Stepwise changes to a nanobody against a nucleotidyltransferase substrate binding protein

The target is a nucleotidyltransferase substrate binding protein from Gammaproteobacteria.

Target sequence: MLYLNVEHLRRCMQTLDSSLTFYRKAEPDSIDQEVFRNAIIKSYELTQETAFKLLKKALKAYGHGGKKLESIPIKTFCAWLLIMT

Starting nanobody, numbered sequentially along the chain: QVQLVESGGGLVQAGGSLRLSCAASGFSIKDANIYWYRQAPGKEREWVAAISPLSDFIRYADSVKGRFTISRDNAKNTVYLQMNSLKPEDTAVYYCNVDSRRIFRGGDEYWGQGTQVTVSA

Computed backbone of the complex, before any changes:
């Protein structure tokens, strides 16, 4: 049975969401806006990296199943991530 | 039944402290950005402080920076505003705003009814 711990991904996505929200509320051309822009970029990179690690774990588990292995549609994977967050 | 209730306001002398609470029921604050606003008589409502769901983004208006501290206790479903070194110009009705609208999924925005803070000289 495959158990995927998605807590780190959930936290990364929450940080990305919050950095975007605070960016939109920051004064244009302010130091704060620049800080939050950089936080968006970093949080996006971390979210992507964490999602790929979880995807690799899931694909490896299906490969160990050793049968009718189909490619996992991107829409299915994205829906799964949204449910887990 | 959704409810957001501020408390902890009152009358205090300049230099004093108050701790405001904002307790939510009927929904969870766990995934919400939370804001404090205040409105003095005859003035526009102004933003005071903000805290993100994981407390990894915390911001204050320049007028309160260093004196006020926003915090959250997700287990108690409550947000706090610790107000130290209070000044007469901090006199206002204080409102909490819980915004659970997320980029990756829907959510709602909630406002409390406000709590009065009065700082005497």
């Amino acid at each position: 049975m495959l158990y995927l711990n998605v807590e780190h991904l959930r936290r990364c996505m929450q940080t990305l969401d919050s950095s975007l929200t605070f960016y939109r509320k920051a004064e244009p051309d302010s130091i704060d806006q620049e800080v939050f822009r950089n936080a968006i970029i970093k949080s996006y990179e971390l979210t992507q990296e964490t999602a790929f690690k979880l995807l690799k774990k899931a694909l490896k588990a299906y490969g160990h199943g050793g049968k009718k292995l189909e490619s996992i549609p991107i829409k299915t994977f994205c829906a799964w991530l949204l449910i887990m967050t | 039944q959704v409810q957001l209730v501020e408390s902890g306001g009152g009358l205090v002398q300049a230099g004093g402290s108050l701790r405001l609470s904002c307790a939510a029921s009927g929904f969870s604050i766990k995934d919400a950005n939370i804001y404090w606003y205040r409105q003095a008589p005859g003035k526009e409502r102004e933003w005071v402080a903000a805290i993100s769901p994981l407390s990894d983004f915390i911001r204050y208006a320049d007028s309160v920076k260093g004196r006020f501290t926003i915090s959250r206790d997700n287990a108690k479903n409550t947000v706090y505003l610790q107000m130290n070194s209070l000044k007469p110009e901090d006199t206002a009705v204080y409102y909490c705003n819980v915004d659970s609208r997320r980029i990756f999924r829907g959510g709602d925005e909630y406002w409390g009814q406000g709590t009065q803070v009065t700082v005497s000289a």

All structures here are computer models, and the effects on binding are predicted from them, not measured.

1. Arg59→Val, in the binder's CDR2, scores below the starting design, which remains the parent. A long, positive side chain becomes short and nonpolar, but neither design is placed reliably on the target, so contacts cannot explain the drop.

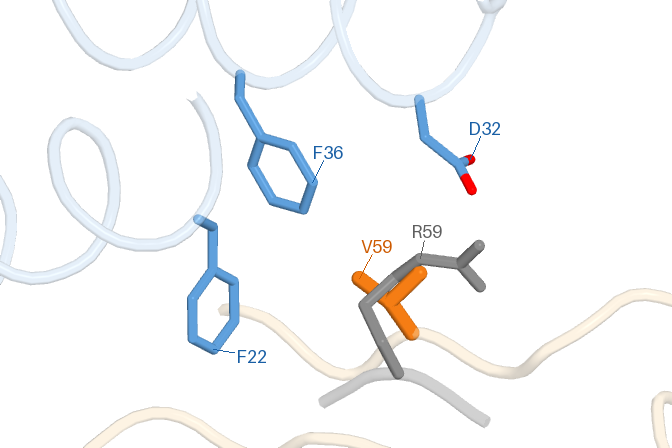
Arg59→Val, with the old side chain in gray, the new one in orange, and target Phe22, Asp32 and Phe36 in blue. Throughout, dashed lines are the polar contacts of just the one model drawn; some don't hold up in repeat predictions, and the text doesn't count them.

2. Phe57→Leu, also in CDR2, leaves predicted affinity about the same, and the parent stays. The position loses its aromatic ring while remaining hydrophobic. With the binding mode uncertain in both designs, the tie says little about the ring's value.

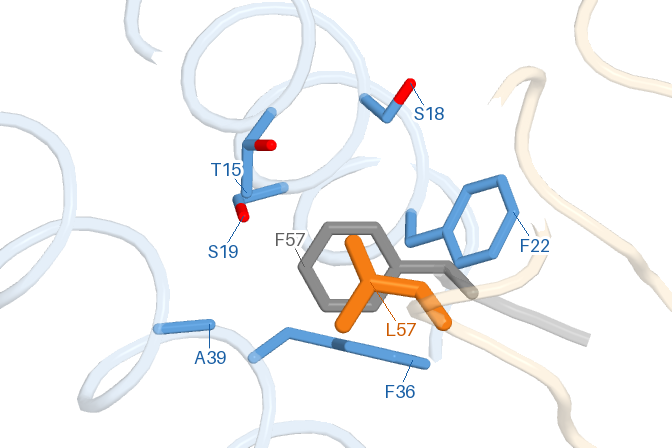
Phe57→Leu with target Thr15, Ser18, Ser19, Phe22, Phe36 and Ala39.

3. Pro53→Ala, in CDR2, gives a better predicted binder and becomes the parent. The nanobody now takes a definite position, with Ala53 grazing Ser18 on a target helix. So light a contact hardly accounts for the gain; removing proline's backbone constraint may instead help the loop settle against the helix.

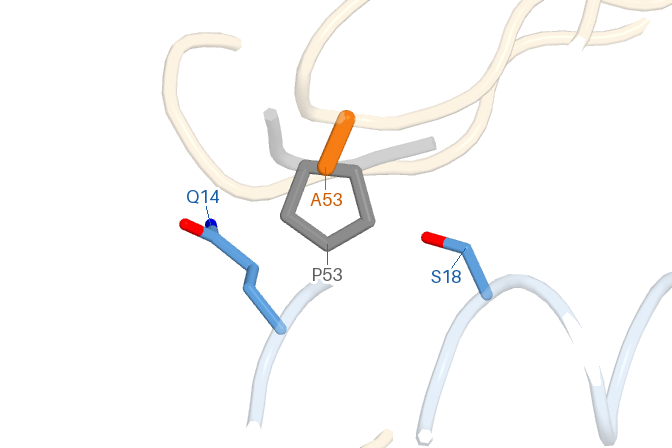
Pro53→Ala beside target Gln14 and Ser18.

4. With Ala50→Phe, predicted affinity decreases sharply. The parent's Ala50, in CDR2, rests against target Phe22, whereas the variant has no dependable binding mode. A space that suits a methyl group probably cannot take an added ring.

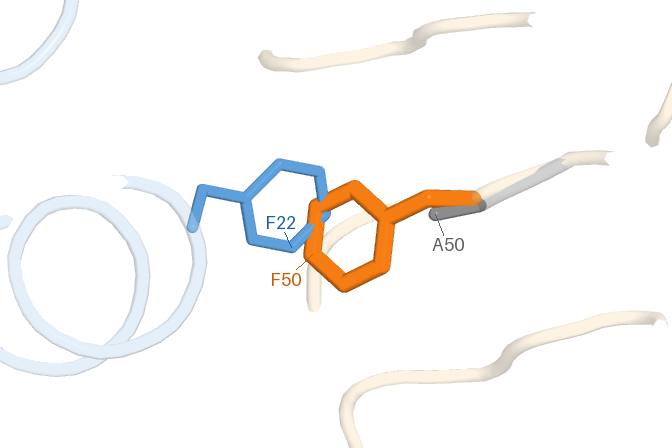
Ala50→Phe near target Phe22, with the variant laid onto the parent's pose.

5. Leu54→Tyr is a poorer predicted binder. Leu54 in CDR2 lies against target Arg11 and Gln14, polar residues whose carbon stems offer some nonpolar surface. With tyrosine the placement becomes uncertain, perhaps because the larger, stiffer side chain fits that surface less well.

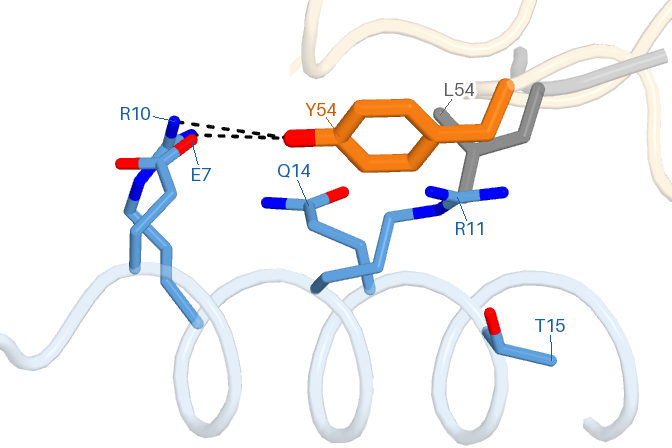
Leu54→Tyr with target Glu7, Arg10, Arg11, Gln14 and Thr15.

6. Arg59→Tyr scores far below the parent. The arginine does two jobs, lying along target Phe22 and Phe36 and forming a salt bridge with target Asp32. Tyrosine could offer packing but has no positive charge, which may be why the model no longer settles on an orientation.

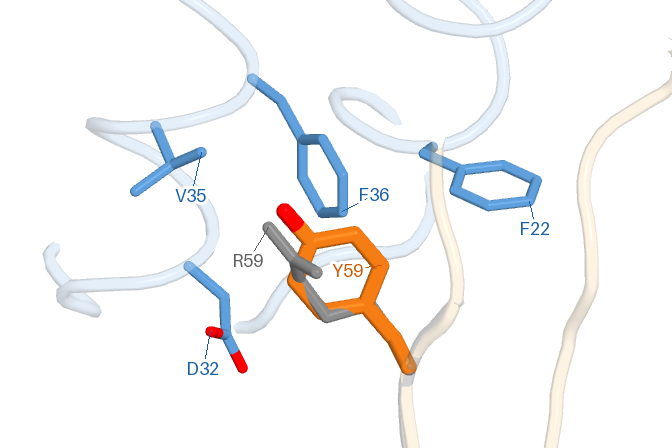
Arg59→Tyr with target Phe22, Asp32, Val35 and Phe36.

7. Ala50→Val makes a much poorer predicted binder. Alanine's contact with target Phe22 gives way to an ill-defined complex. Valine adds far less bulk than phenylalanine, so the two results together suggest very little spare room here.

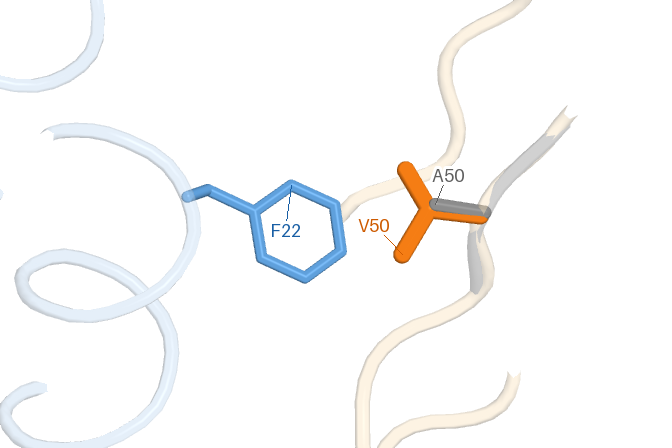
Ala50→Val near target Phe22, with the variant superimposed on the parent's pose.

8. Asp99→Asn, in CDR3, scores about level with the parent and is not kept. Aspartate has no consistent target partner, and the neutral amide only brushes target Lys25. Elsewhere, binder Lys30 approaches the like-charged target Arg10, while binder Ile103 loses a backbone hydrogen bond to target Asp17 and its packing against target Leu20. These shifts have little net effect.

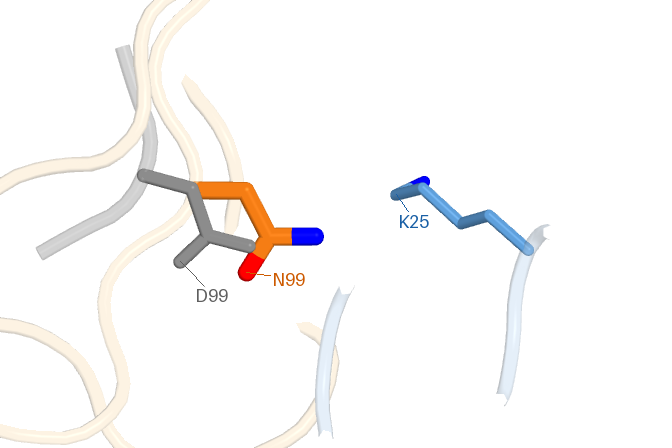
Asp99→Asn beside target Lys25.

9. Ile51→Val + Ala53→Asn decreases predicted affinity greatly. In the parent these CDR2 residues make only glancing contact, with target Phe22 and Ser18 respectively, yet the variant cannot be placed with confidence. Altered loop shape is a possible cause, though neither change can be singled out.

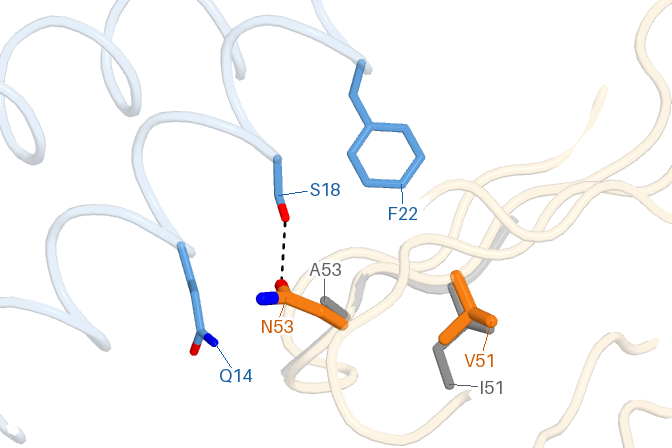
Ile51→Val + Ala53→Asn with target Gln14, Ser18 and Phe22.

10. Phe57→Gly + Asn97→Thr scores far below the parent. Phe57 covers a broad patch made of target Thr15, Ser18, Ser19, Phe22, Phe36 and Ala39, while Asn97 in CDR3 just reaches target Lys25. The variant lacks a clear binding mode. Removing the ring looks like the bigger loss, but the changes are not tested separately.

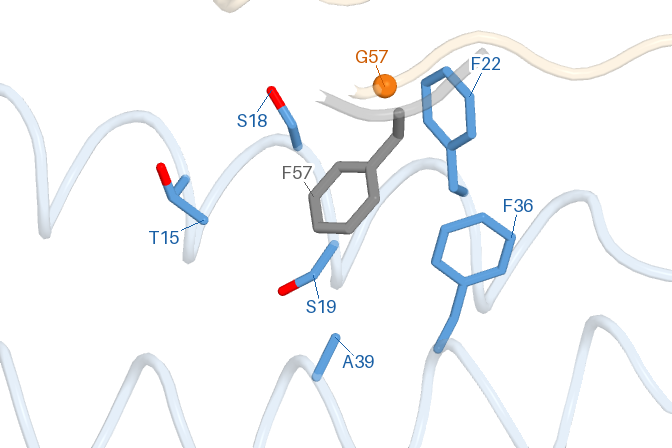
Phe57→Gly laid onto the parent's pose, with target Thr15, Ser18, Ser19, Phe22, Phe36 and Ala39.

11. With Asn33→Asp, in CDR1, predicted affinity increases, and this design, which also carries Ala53, is the new parent. The similarly shaped aspartate keeps the hydrogen bond to target Ser18 and the contact with target Phe22, and now packs against Ser18 too. Binder Asp99 also gains a salt bridge to target Lys25. These gains apparently outweigh the costs: Asp33 sits near the negative target Asp17, binder Ile103 loses its backbone hydrogen bond to that residue, and binder Phe104 leaves target Met13.

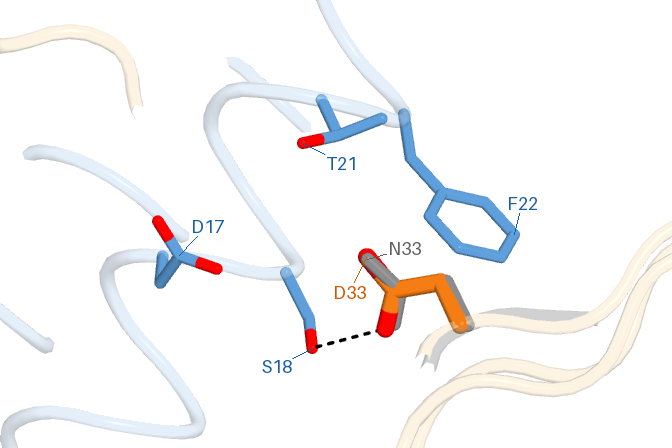
Asn33→Asp with target Asp17, Ser18, Thr21 and Phe22.

12. Phe57→Leu, tried on this parent, is a much poorer predicted binder. Leucine still meets target Ser18, Ser19, Phe22 and Phe36 but no longer packs against Thr15 or Ala39, and binder Ile103 comes off target Leu20. The smaller side chain probably underfills the patch. The same change is neutral in design 2, so a tie between poorly defined complexes need not mean that a position is tolerant.

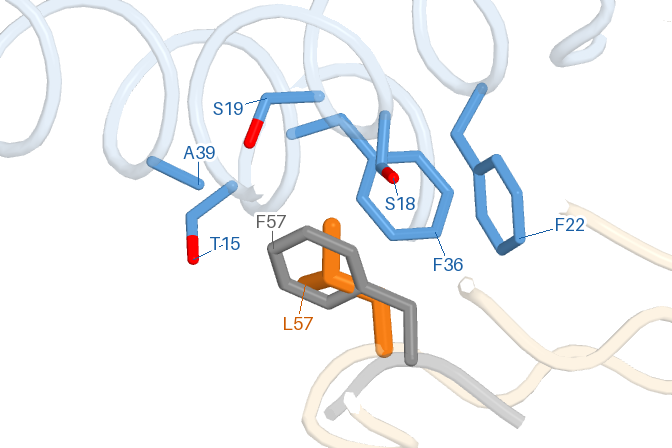
Phe57→Leu among target Thr15, Ser18, Ser19, Phe22, Phe36 and Ala39.

13. Arg101→Val, in CDR3, brings a large decrease in predicted affinity. The arginine only skims target Asp17 and Thr21, yet with valine the nanobody's position becomes doubtful. Those contacts do not explain so large an effect; lost charge or a shift in loop conformation might.

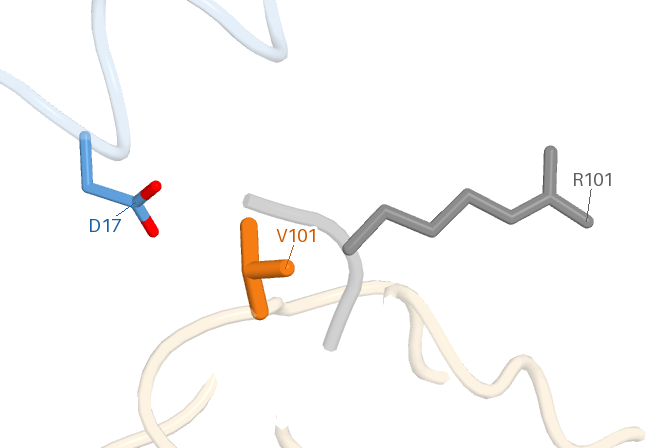
Arg101→Val beside target Asp17.

14. Ser52→Gln + Leu54→Lys scores far below the parent. Beforehand, Ser52 in CDR2 sits against target Phe22, and Leu54 against target Arg11 and Gln14. Afterward the nanobody docks differently, with both new residues against target Tyr3 and Gln52 hydrogen bonding to its backbone. Crowding at Phe22 or repulsion from Arg11 could each disfavor the original arrangement.

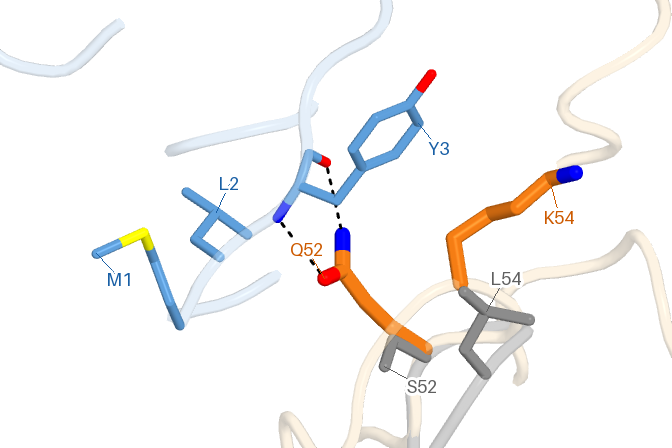
Ser52→Gln + Leu54→Lys with target Met1, Leu2 and Tyr3, the parent laid onto the new pose.

15. Asp31→Ile + Leu54→Phe yields a far poorer predicted binder. Asp31 in CDR1 lightly touches target Arg10 and Gln14, and isoleucine retains only the latter contact. Phe54 meets target Arg11 and Gln14 as leucine does. Binder Asp56 gains a salt bridge to Arg11, but binder Phe57 loses its packing against target Thr15. A ring at position 54 may fit poorly, as design 5 suggests, though the lost aspartate could also matter.

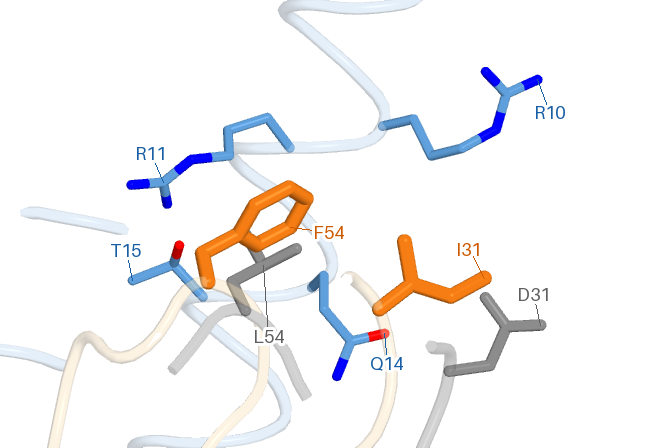
Asp31→Ile + Leu54→Phe with target Arg10, Arg11, Gln14 and Thr15.

16. Phe57→Tyr + Ser100→Asn scores above the parent and replaces it. Tyr57 keeps an aromatic ring against target Thr15, Ser18, Ser19, Phe22 and Phe36, giving up Ala39. In CDR3, Asn100 brushes target Asp17 and Thr21, where serine has no lasting contact. The binder's framework Tyr37 gains a hydrogen bond to target Lys25, while binder Ile103 loses its packing against target Leu20. The added polar contacts may help, but the gain cannot be assigned to either change alone.

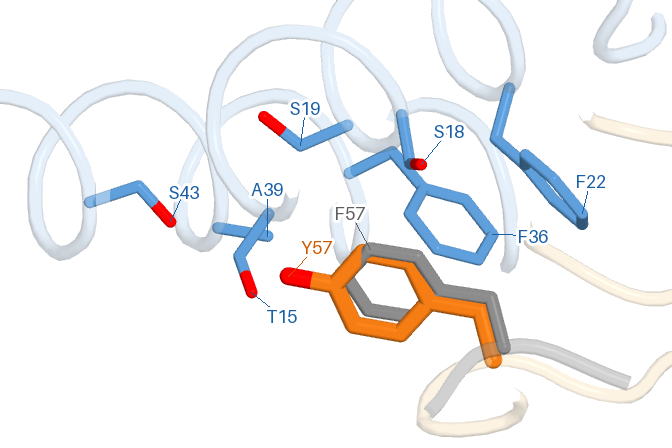
Phe57→Tyr with target Thr15, Ser18, Ser19, Phe22, Phe36, Ala39 and Ser43.

17. With Arg59→Thr, predicted affinity decreases steeply. The parent's arginine again spans target Phe22 and Phe36 and pairs with target Asp32, whereas the variant finds no reliable placement. Short, uncharged threonine presumably replaces neither the reach nor the salt bridge.

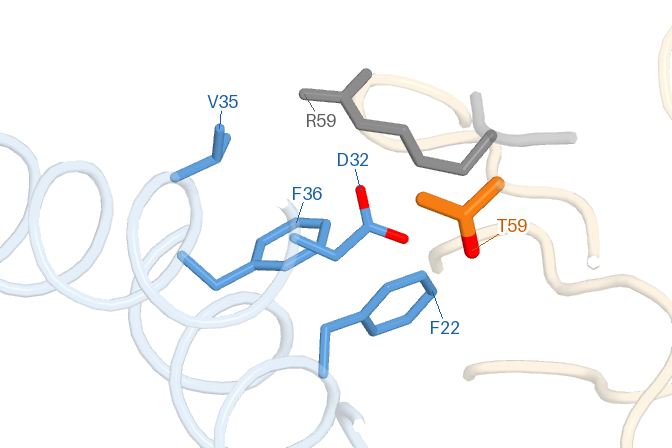
Arg59→Thr with target Phe22, Asp32, Val35 and Phe36.

The best overall is design 16, carrying Asn33→Asp + Pro53→Ala + Phe57→Tyr + Ser100→Asn. It is a far better predicted binder than the starting nanobody, although confidence in its modelled interface is only moderate.

Final sequence: QVQLVESGGGLVQAGGSLRLSCAASGFSIKDADIYWYRQAPGKEREWVAAISALSDYIRYADSVKGRFTISRDNAKNTVYLQMNSLKPEDTAVYYCNVDNRRIFRGGDEYWGQGTQVTVSA

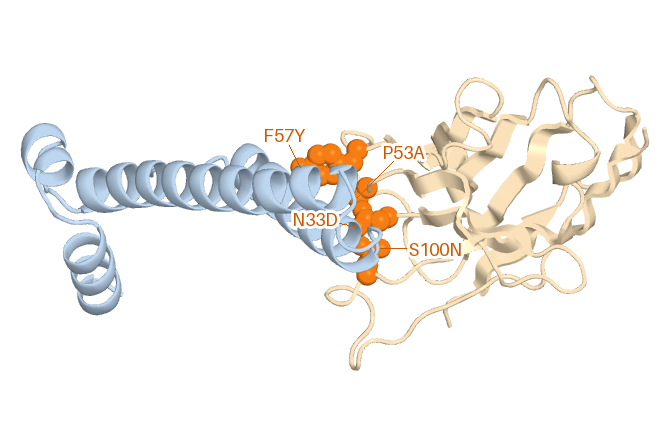
The whole final complex, with the target in pale blue, the binder in pale orange, and side chains that differ from the start as orange spheres.

The predictions favor a binder that fits closely around target Phe22 and the neighboring helical surface, largely through CDR2. They favor an aromatic ring at binder position 57, and arginine at 59 to combine packing with a salt bridge to target Asp32. Small residues suit positions 50 and 53, and probably 52, while leucine suits 54. From CDR1, Asp33 hydrogen bonds to target Ser18 and Thr21, and Tyr35 lies against target Thr21, Phe22 and Lys25.

Around that core, the final model has a polar, charged rim. Binder Asp99, Arg102 and Glu109 form salt bridges with target Arg24, Asp17 and Lys25 respectively, and binder Tyr37 and Asp56 hydrogen bond to target Lys25 and Thr15, though most of these positions are untested. The predictions also prefer arginine to valine at binder position 101, even though it ends up against the like-charged target Arg24. They disfavor extra bulk at 50, proline at 53, a bulky ring at 54, loss of the ring at 57, and uncharged replacements at 59.